Client: The target is 3-hydroxyacyl-ACP dehydratase from Flavihumibacter: MILTGDFFTMQTLDKGDGMVKAGLLWNAEHPIFKGHFPGQPVVPGVCMIQLIQETLEQALDKPVQLISSSQIKFLHVIDPHQFPATDLLIQYSVNAMGTYQVSSTLQLGNTTFLKMNAVFSA

The starting minibinder, of 69 residues, is: MKYLAEVEVKLDGKKYYLEFESEDGPPSIEEIMRKVQDTLEEKEGIPPPLLLINYPGMEINIKIRPIEQ

Backbone model:
């Protein structure tokens, strides 16, 4: 599943020192929202997780594979008309085996939509 | 190579455990989340696609490891 450039566009991407900051703009007219839900569009929770992986891959310029997650916490739904843009913060470290320990937050202002701690291999 | 995915879901003070095998590589995020949705529907009668609207406060833990073919 590839969401970047289709379901949302990455307006900004700043990276360095084990940190990735991305500004995301939702495509509120995307066909996914017709199925989720007529008259009340929301970003699917699976898409919130997938965009973290895709953003990390873009920042690292290589594919990654989820190995584990100690916590994925859903905190608030995203209506793309109420929240047309959101901010993703990814903090990561890499060990000698090329394994990435990742902490990420999807938010706008004082609203947090998702928090995720995960381990990816590259 | 086969992989085993072990998933714990917390929702409304309850915990749900599921596991499944993935043939030919580790499961995708989409595959994992579909299994979570199927489990919640089976055990609590929560119909799709309510997983995405009604679940603020849901927490998920995931472990994926290779297993013998």
């Amino acid at each position: 599943m590839i969401l970047t450039g289709d379901f949302f566009t990455m307006q900004t991407l700043d990276k360095g020192d084990g940190m990735v900051k991305a500004g995301l703009l939702w495509n509120a007219e995307h066909p996914i929202f017709k199925g989720h839900f007529p008259g009340q569009p929301v970003v699917p929770g699976v898409c919130m997780i997938q965009l973290i992986q895709e953003t990390l891959e873009q920042a690292l310029d290589k594919p990654v594979q989820l190995i584990s997650s100690s916590q994925i916490k859903f905190l608030h739904v995203i209506d793309p008309h109420q929240f047309p843009a959101t901010d993703l913060l990814i903090q990561y470290s890499v060990n000698a085996m090329g394994t990435y320990q990742v902490s990420s937050t999807l938010q706008l202002g004082n609203t947090t939509f998702l928090k995720m701690n995960a381990v990816f291999s590259a | 190579m086969k992989y085993l995915a072990e998933v714990e879901v917390k929702l409304d003070g309850k915990k749900y455990y599921l596991e499944f095998e993935s043939e030919d590589g580790p499961p995708s995020i989409e595959e994992i989340m579909r299994k979570v949705q199927d489990t919640l529907e089976e055990k609590e009668g929560i119909p799709p696609p309510l997983l995405l609207i009604n679940y603020p406060g849901m927490e998920i833990n995931i472990k994926i490891r290779p297993i013998e073919q």

Where do they meet?

Consultant: The binder's third strand, from G57 to I64, pairs through backbone hydrogen bonds with target I67, S69, I72 and F74. Its first helix rests I29 and M33 against a target helix bearing V46, I49 and Q53, and a binder loop reaches target F37 and V42. All structures and shifts in binding here are computed by a model, not measured.

Client: What does E30->Q do in the binder's first helix?

Consultant: Computed binding stays about level. E30 only grazes target M1 and V46, while the neutral amide of Q30 hydrogen-bonds to target Q50. That bond brings no evident gain, so the starting design remains the incumbent, our best so far.

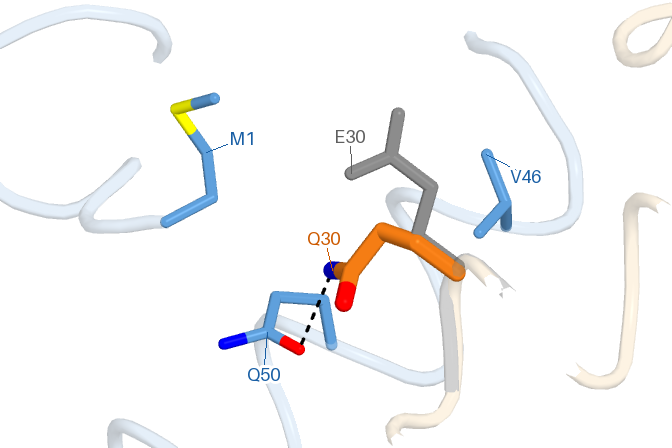
E30->Q beside target M1, V46 and Q50, with the old side chain gray, the new one orange and target residues blue. The close-ups each come from a single predicted structure, whose polar contacts are dashed; only those that persist from model to model count as bonds in the text.

Client: And I60->F in the pairing strand?

Consultant: This mutant ranks lower. Either residue bonds to the backbone of target I72 and nestles against I72 and F74. The contacts don't explain the drop, though a rigid ring may fit less comfortably.

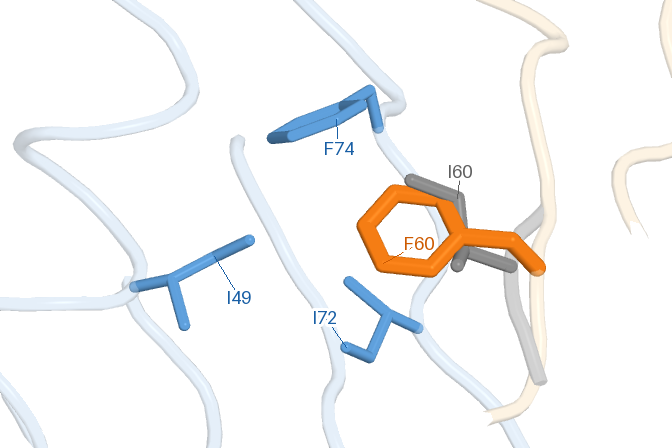
I60->F with target I49, I72 and F74.

Client: What about L52->Y, M58->Q, E59->V and I60->M together?

Consultant: They tie with the incumbent in silico. Binder Q58 and M60 preserve the strand pairing, and Y52 stays peripheral. V59 still touches target K73 but cannot make glutamate's hydrogen bond to target Q71, which may therefore be dispensable.

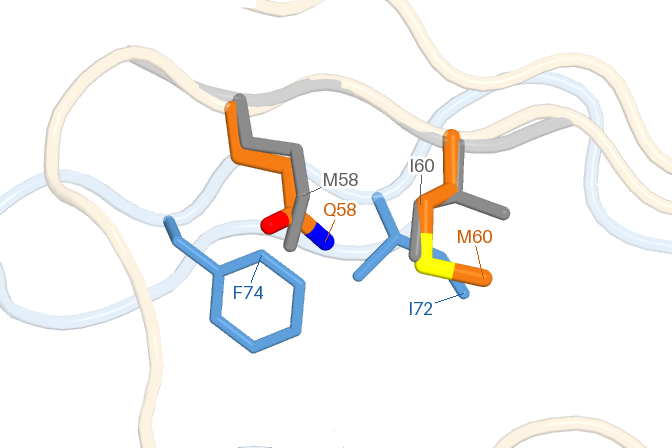
I60->M and M58->Q with target I72 and F74.

Client: How does I53->P fare in the loop?

Consultant: It ranks about the same and is set aside. Proline keeps isoleucine's contact with target F37 and gives up target V42, apparently at little cost.

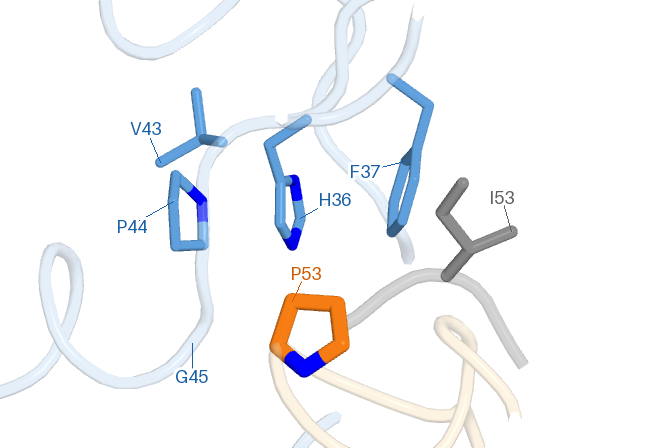
I53->P, the old binder overlaid on the new pose, near target H36, F37 and P44.

Client: Suppose we combine I29->M, L52->Q, I62->Y and I64->L.

Consultant: Computed binding goes down sharply. M29 trades target Q53 for V46 and L66, Q52 reaches target H36, F37 and V42, and Y62 spreads over target L66 to S68, while L64 loses target L66. The bulky tyrosine may crowd its neighbours, but no single change can be blamed.

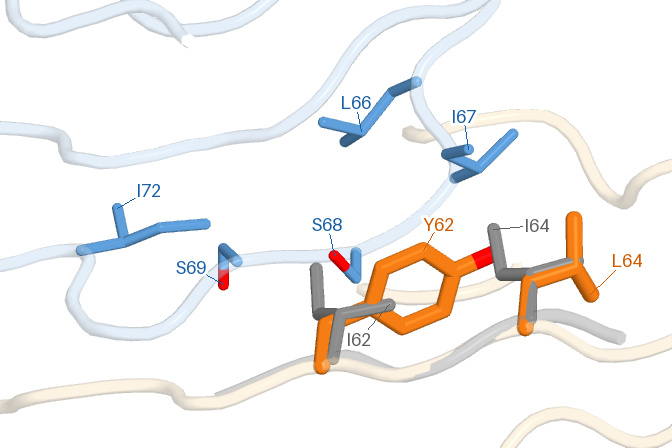
I62->Y and I64->L along target L66 to S69 and I72.

Client: What of L51->F with K63->N?

Consultant: The ranking hardly moves. L51 has no stable contact, and F51 merely brushes target P44 and V46. Binder position 63 skims target I67 and S68 either way.

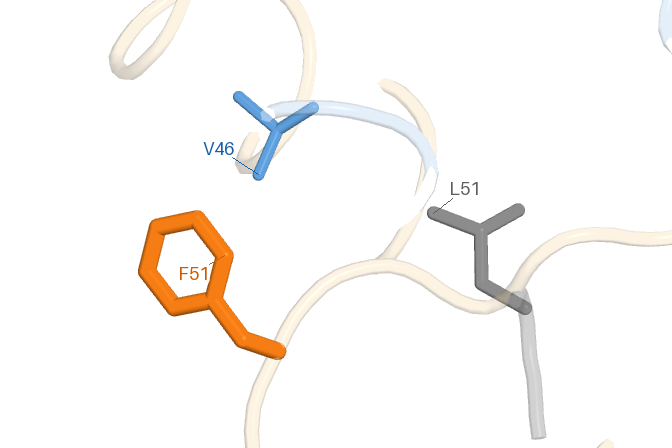
L51->F near target V46, with the old binder overlaid on the new pose.

Client: And M58->I with I60->L?

Consultant: The pair is expected neither to help nor to hurt, so the incumbent stands. Both residues keep their backbone bonds and still cover target F74, with L60 also on target I72. These similarly sized hydrophobic side chains seem to do the same job.

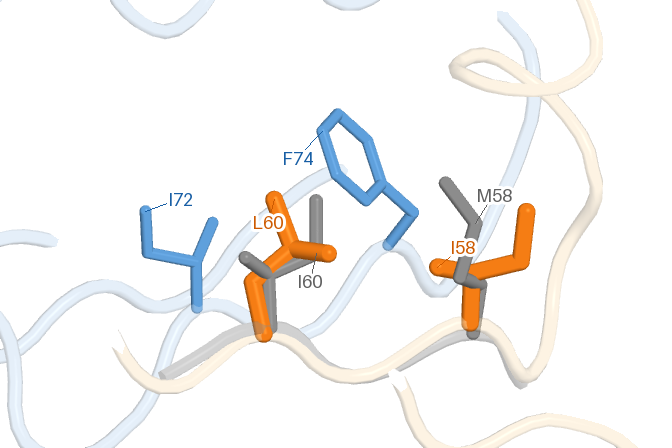
I60->L and M58->I with target I72 and F74.

Client: What happens with P26->H, P27->T, I29->R and I32->M in the binder?

Consultant: That mutant underperforms badly in silico, and it cannot be placed reliably on the target. Originally, the prolines lie by target Q65, I29 meets target I49 and Q53, and binder I32 grazes target L66. Burying a charge or loosening the loop could be responsible, but both are guesses.

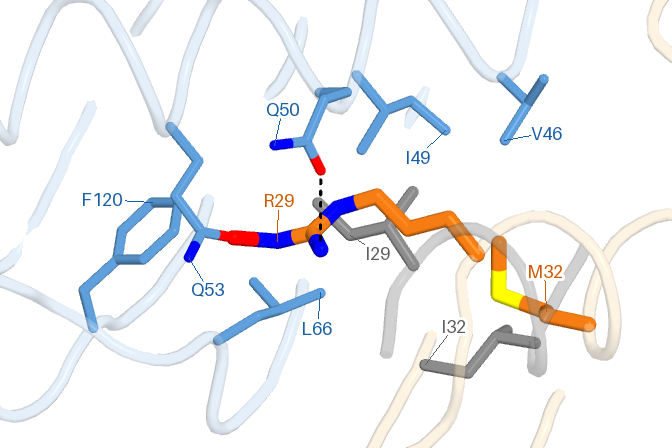
I29->R and I32->M with target V46, I49, Q53 and L66.

Client: How about G57->S and I64->V?

Consultant: The result is inferior by the score. S57 retains the backbone bond to target F74. The shorter V64 holds target I67 but no longer reaches L66, a plausible cost, although the serine may contribute too.

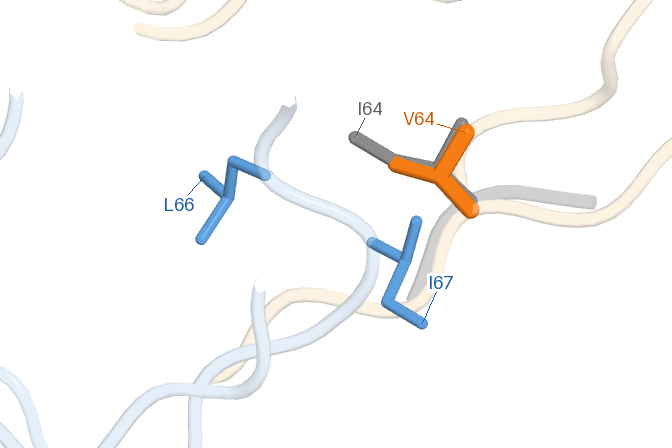
I64->V with target L66 and I67.

Client: What does I60->L do alongside N61->K?

Consultant: Computed binding goes up, and this mutant becomes the incumbent. L60 keeps isoleucine's contacts with target I72 and F74. K61 skims target S69 and S70, losing a faint touch on Q71, and binder E30 settles against target M1. These contacts explain little. Since I60->L is neutral alongside M58->I, the lysine may matter, but it is never tested alone.

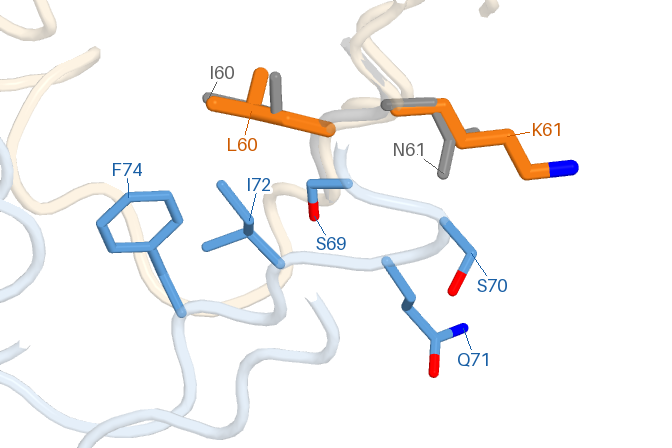
I60->L and N61->K with target S69 to I72 and F74.

Client: And P49->R, L50->P, I53->P and N54->A in the loop?

Consultant: This mutant outperforms the incumbent in silico, so all four changes carry forward. R49 keeps target F37, P50 leaves it for a light touch on target G35, and P53 picks it up. In the outgoing incumbent, N54 bonds to the backbone of target V43 and touches V77; A54 instead lies against target M48 and F74. A small nonpolar group may suit that patch, and prolines may steady the loop, but the credit belongs to the set.

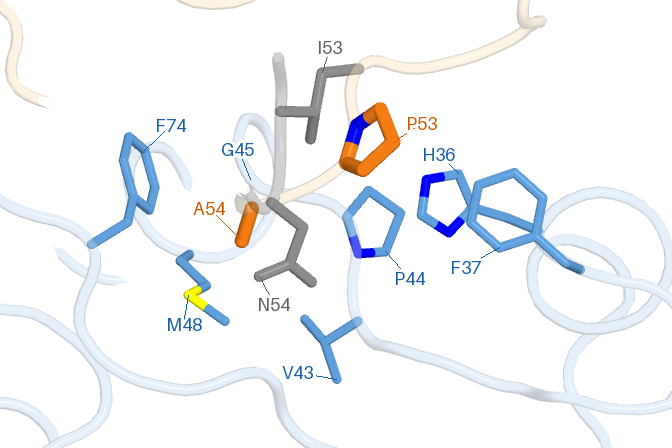
N54->A and I53->P with target F37, V43, M48 and F74.

Client: What if we then make R49->L?

Consultant: Computed binding is essentially unchanged, and R49 stays. Both side chains lean on target F37, suggesting that the charge is not essential.

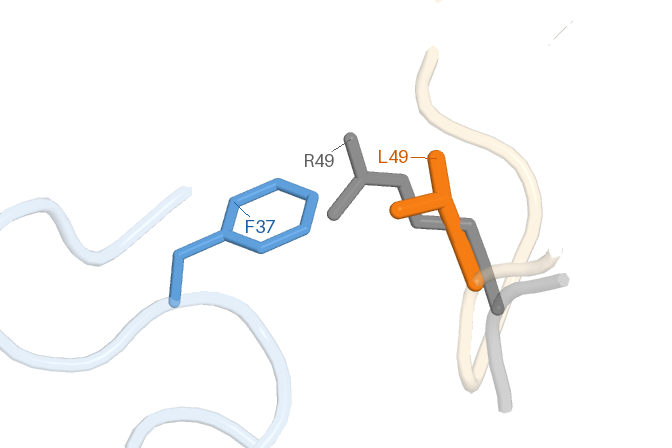
R49->L beside target F37.

Client: How do P27->N, G57->M, I62->H and I64->V fare?

Consultant: They rank far lower. The pose shifts, N27 loses proline's backbone hydrogen bond to target Q65, and M57 loses glycine's to target F74. V64 keeps its backbone bond but stops nestling against target L66 and I67. H62 adds bonds to target S69, which apparently cannot make up for loosening both ends of the strand.

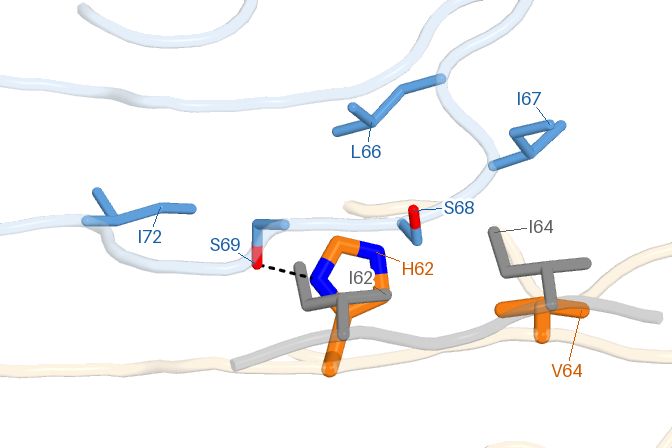
I62->H and I64->V along target L66 to S69 and I72.

Client: And L52->P alone?

Consultant: It is superior by the score and joins the incumbent. L52 makes a backbone bond with target G45, whereas P52 bonds with target V46 and rests against it. Binder R49, P50 and L51 gain contacts with target H36, G35 and I32 respectively, though P53 loses target F37 and A54 loses target M48. Proline's ring probably holds the loop in a better-fitting shape.

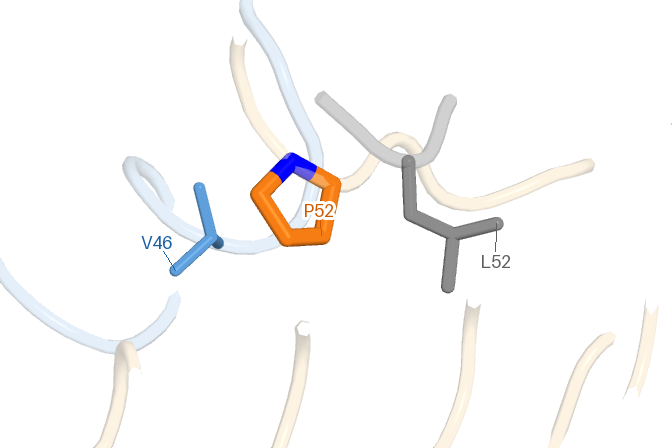
L52->P beside target V46.

Client: What about E30->F with L51->F?

Consultant: That pair is expected to hurt. F30 leaves target M1 for V46 and Q50. F51 keeps target I32, P44 and the hydrogen bond to H36, but loses leucine's snug contact with that histidine. Binder R49 and P50 also lose target H36 and G35.

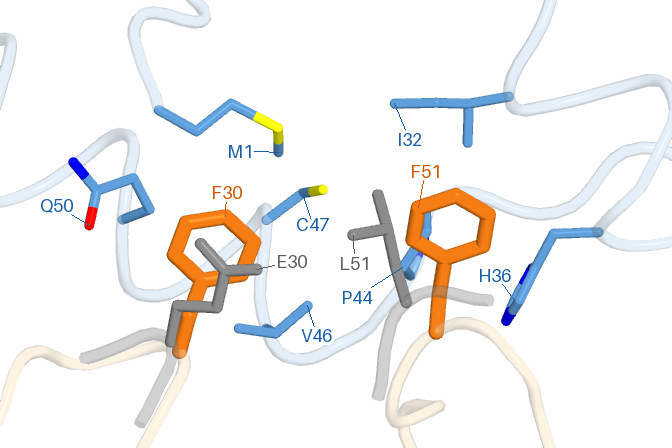
L51->F and E30->F with target M1, I32, H36, P44, V46 and Q50.

Client: And L51->H?

Consultant: It ranks level with the incumbent, which keeps L51. H51 has the same contacts as F51, with the same losses at binder R49 and P50. Those losses thus seem tolerable, hinting that position 30 contributes to the previous mutant's drop.

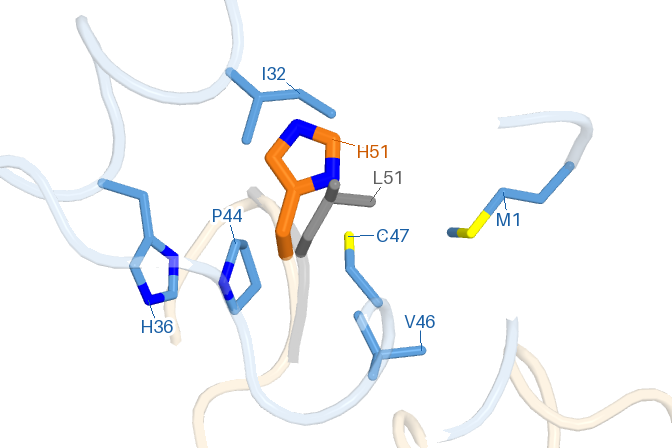
L51->H with target I32, H36 and P44.

Client: What does I62->L do?

Consultant: Computed binding holds steady, so I62 stays. Leucine retains target L66 and the backbone bond to S69, and adds close contact with target S68 and S69. Binder I64 loses target L66, perhaps offsetting that gain.

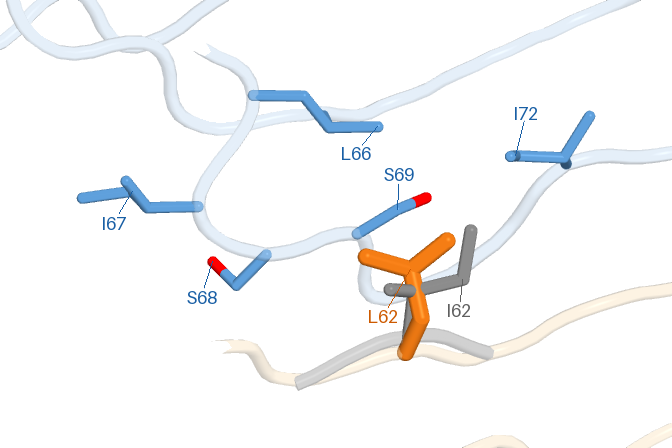
I62->L along target L66 to S69 and I72.

Client: How about E30->L with L51->D?

Consultant: This mutant underperforms in silico. L30 swaps target M1 for V46, and D51 shows the same contacts as the tolerated H51. A hydrophobic residue at position 30 may be unhelpful, or a carboxylate may sit poorly by nonpolar target I32 and P44. The two effects cannot be separated.

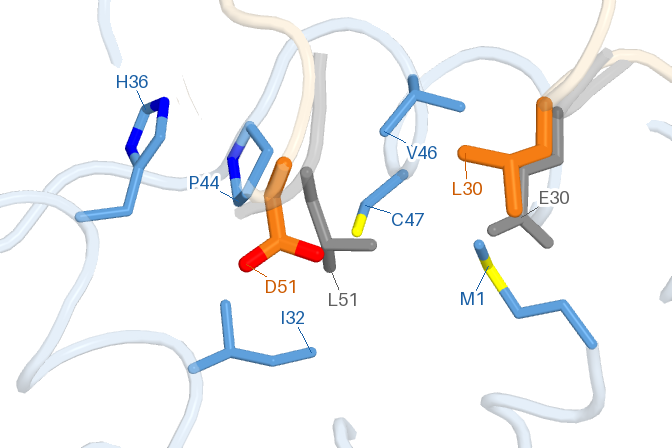
L51->D and E30->L with target M1, I32, H36, P44 and V46.

Client: And M33->I in the helix?

Consultant: Computed binding goes down steeply. Isoleucine still touches target V46 and I49, yet binder P52 loses its backbone bond to target V46, and R49 and P50 lose target H36 and G35. Isoleucine branches near the backbone and may not fit where flexible methionine does, unsettling the loop that shares target V46.

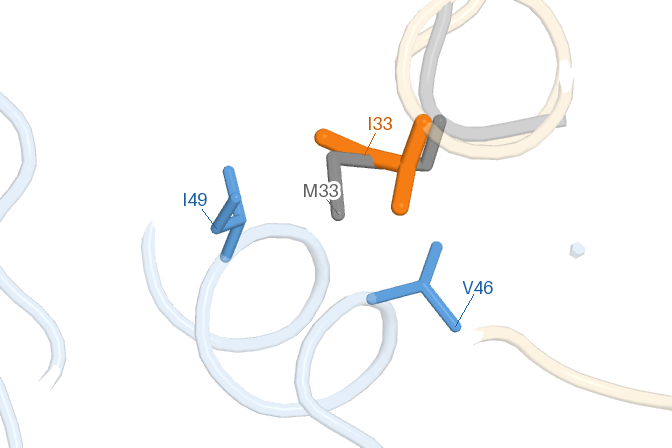
M33->I with target V46 and I49.

Client: Which design comes out best overall?

Consultant: The one carrying P49->R, L50->P, L52->P, I53->P, N54->A, I60->L and N61->K. It ranks far higher than the start, with a confidently predicted interface. Its sequence is: MKYLAEVEVKLDGKKYYLEFESEDGPPSIEEIMRKVQDTLEEKEGIPPRPLPPAYPGMELKIKIRPIEQ

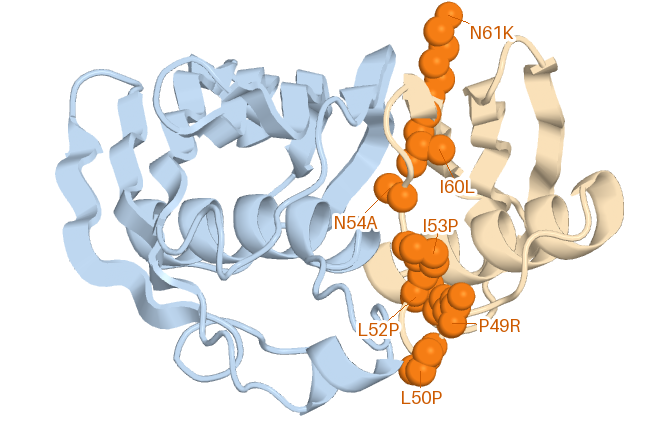
The whole final complex, with the target pale blue, the binder pale orange and side chains that differ from the start as orange spheres.

Client: So what does this target want from a binder?

Consultant: The predictions favor a strand paired along target I67 to F74, with aliphatic side chains at binder positions 60, 62 and 64 covering target I72, F74 and L66. Phenylalanine at 60 is expected to hurt. Keeping G57 and I64 and avoiding rings at 62 looks prudent, though that evidence comes from combined changes.

In the binder's helix, they favor flexible M33 against target V46 and I49, where even isoleucine is costly. Mutants replacing I29 or the nearby P27, or making position 30 hydrophobic, all rank lower, again with other changes present. Glutamate or glutamine serves at 30.

In the loop, they favor a proline-rich stretch, with P52 on target V46, L51 against target I32, H36 and P44, and small A54 by target F74. Positions 49 and 51 allow some variety. Throughout, fit and backbone pairing appear to matter more to predicted binding than extra side-chain hydrogen bonds.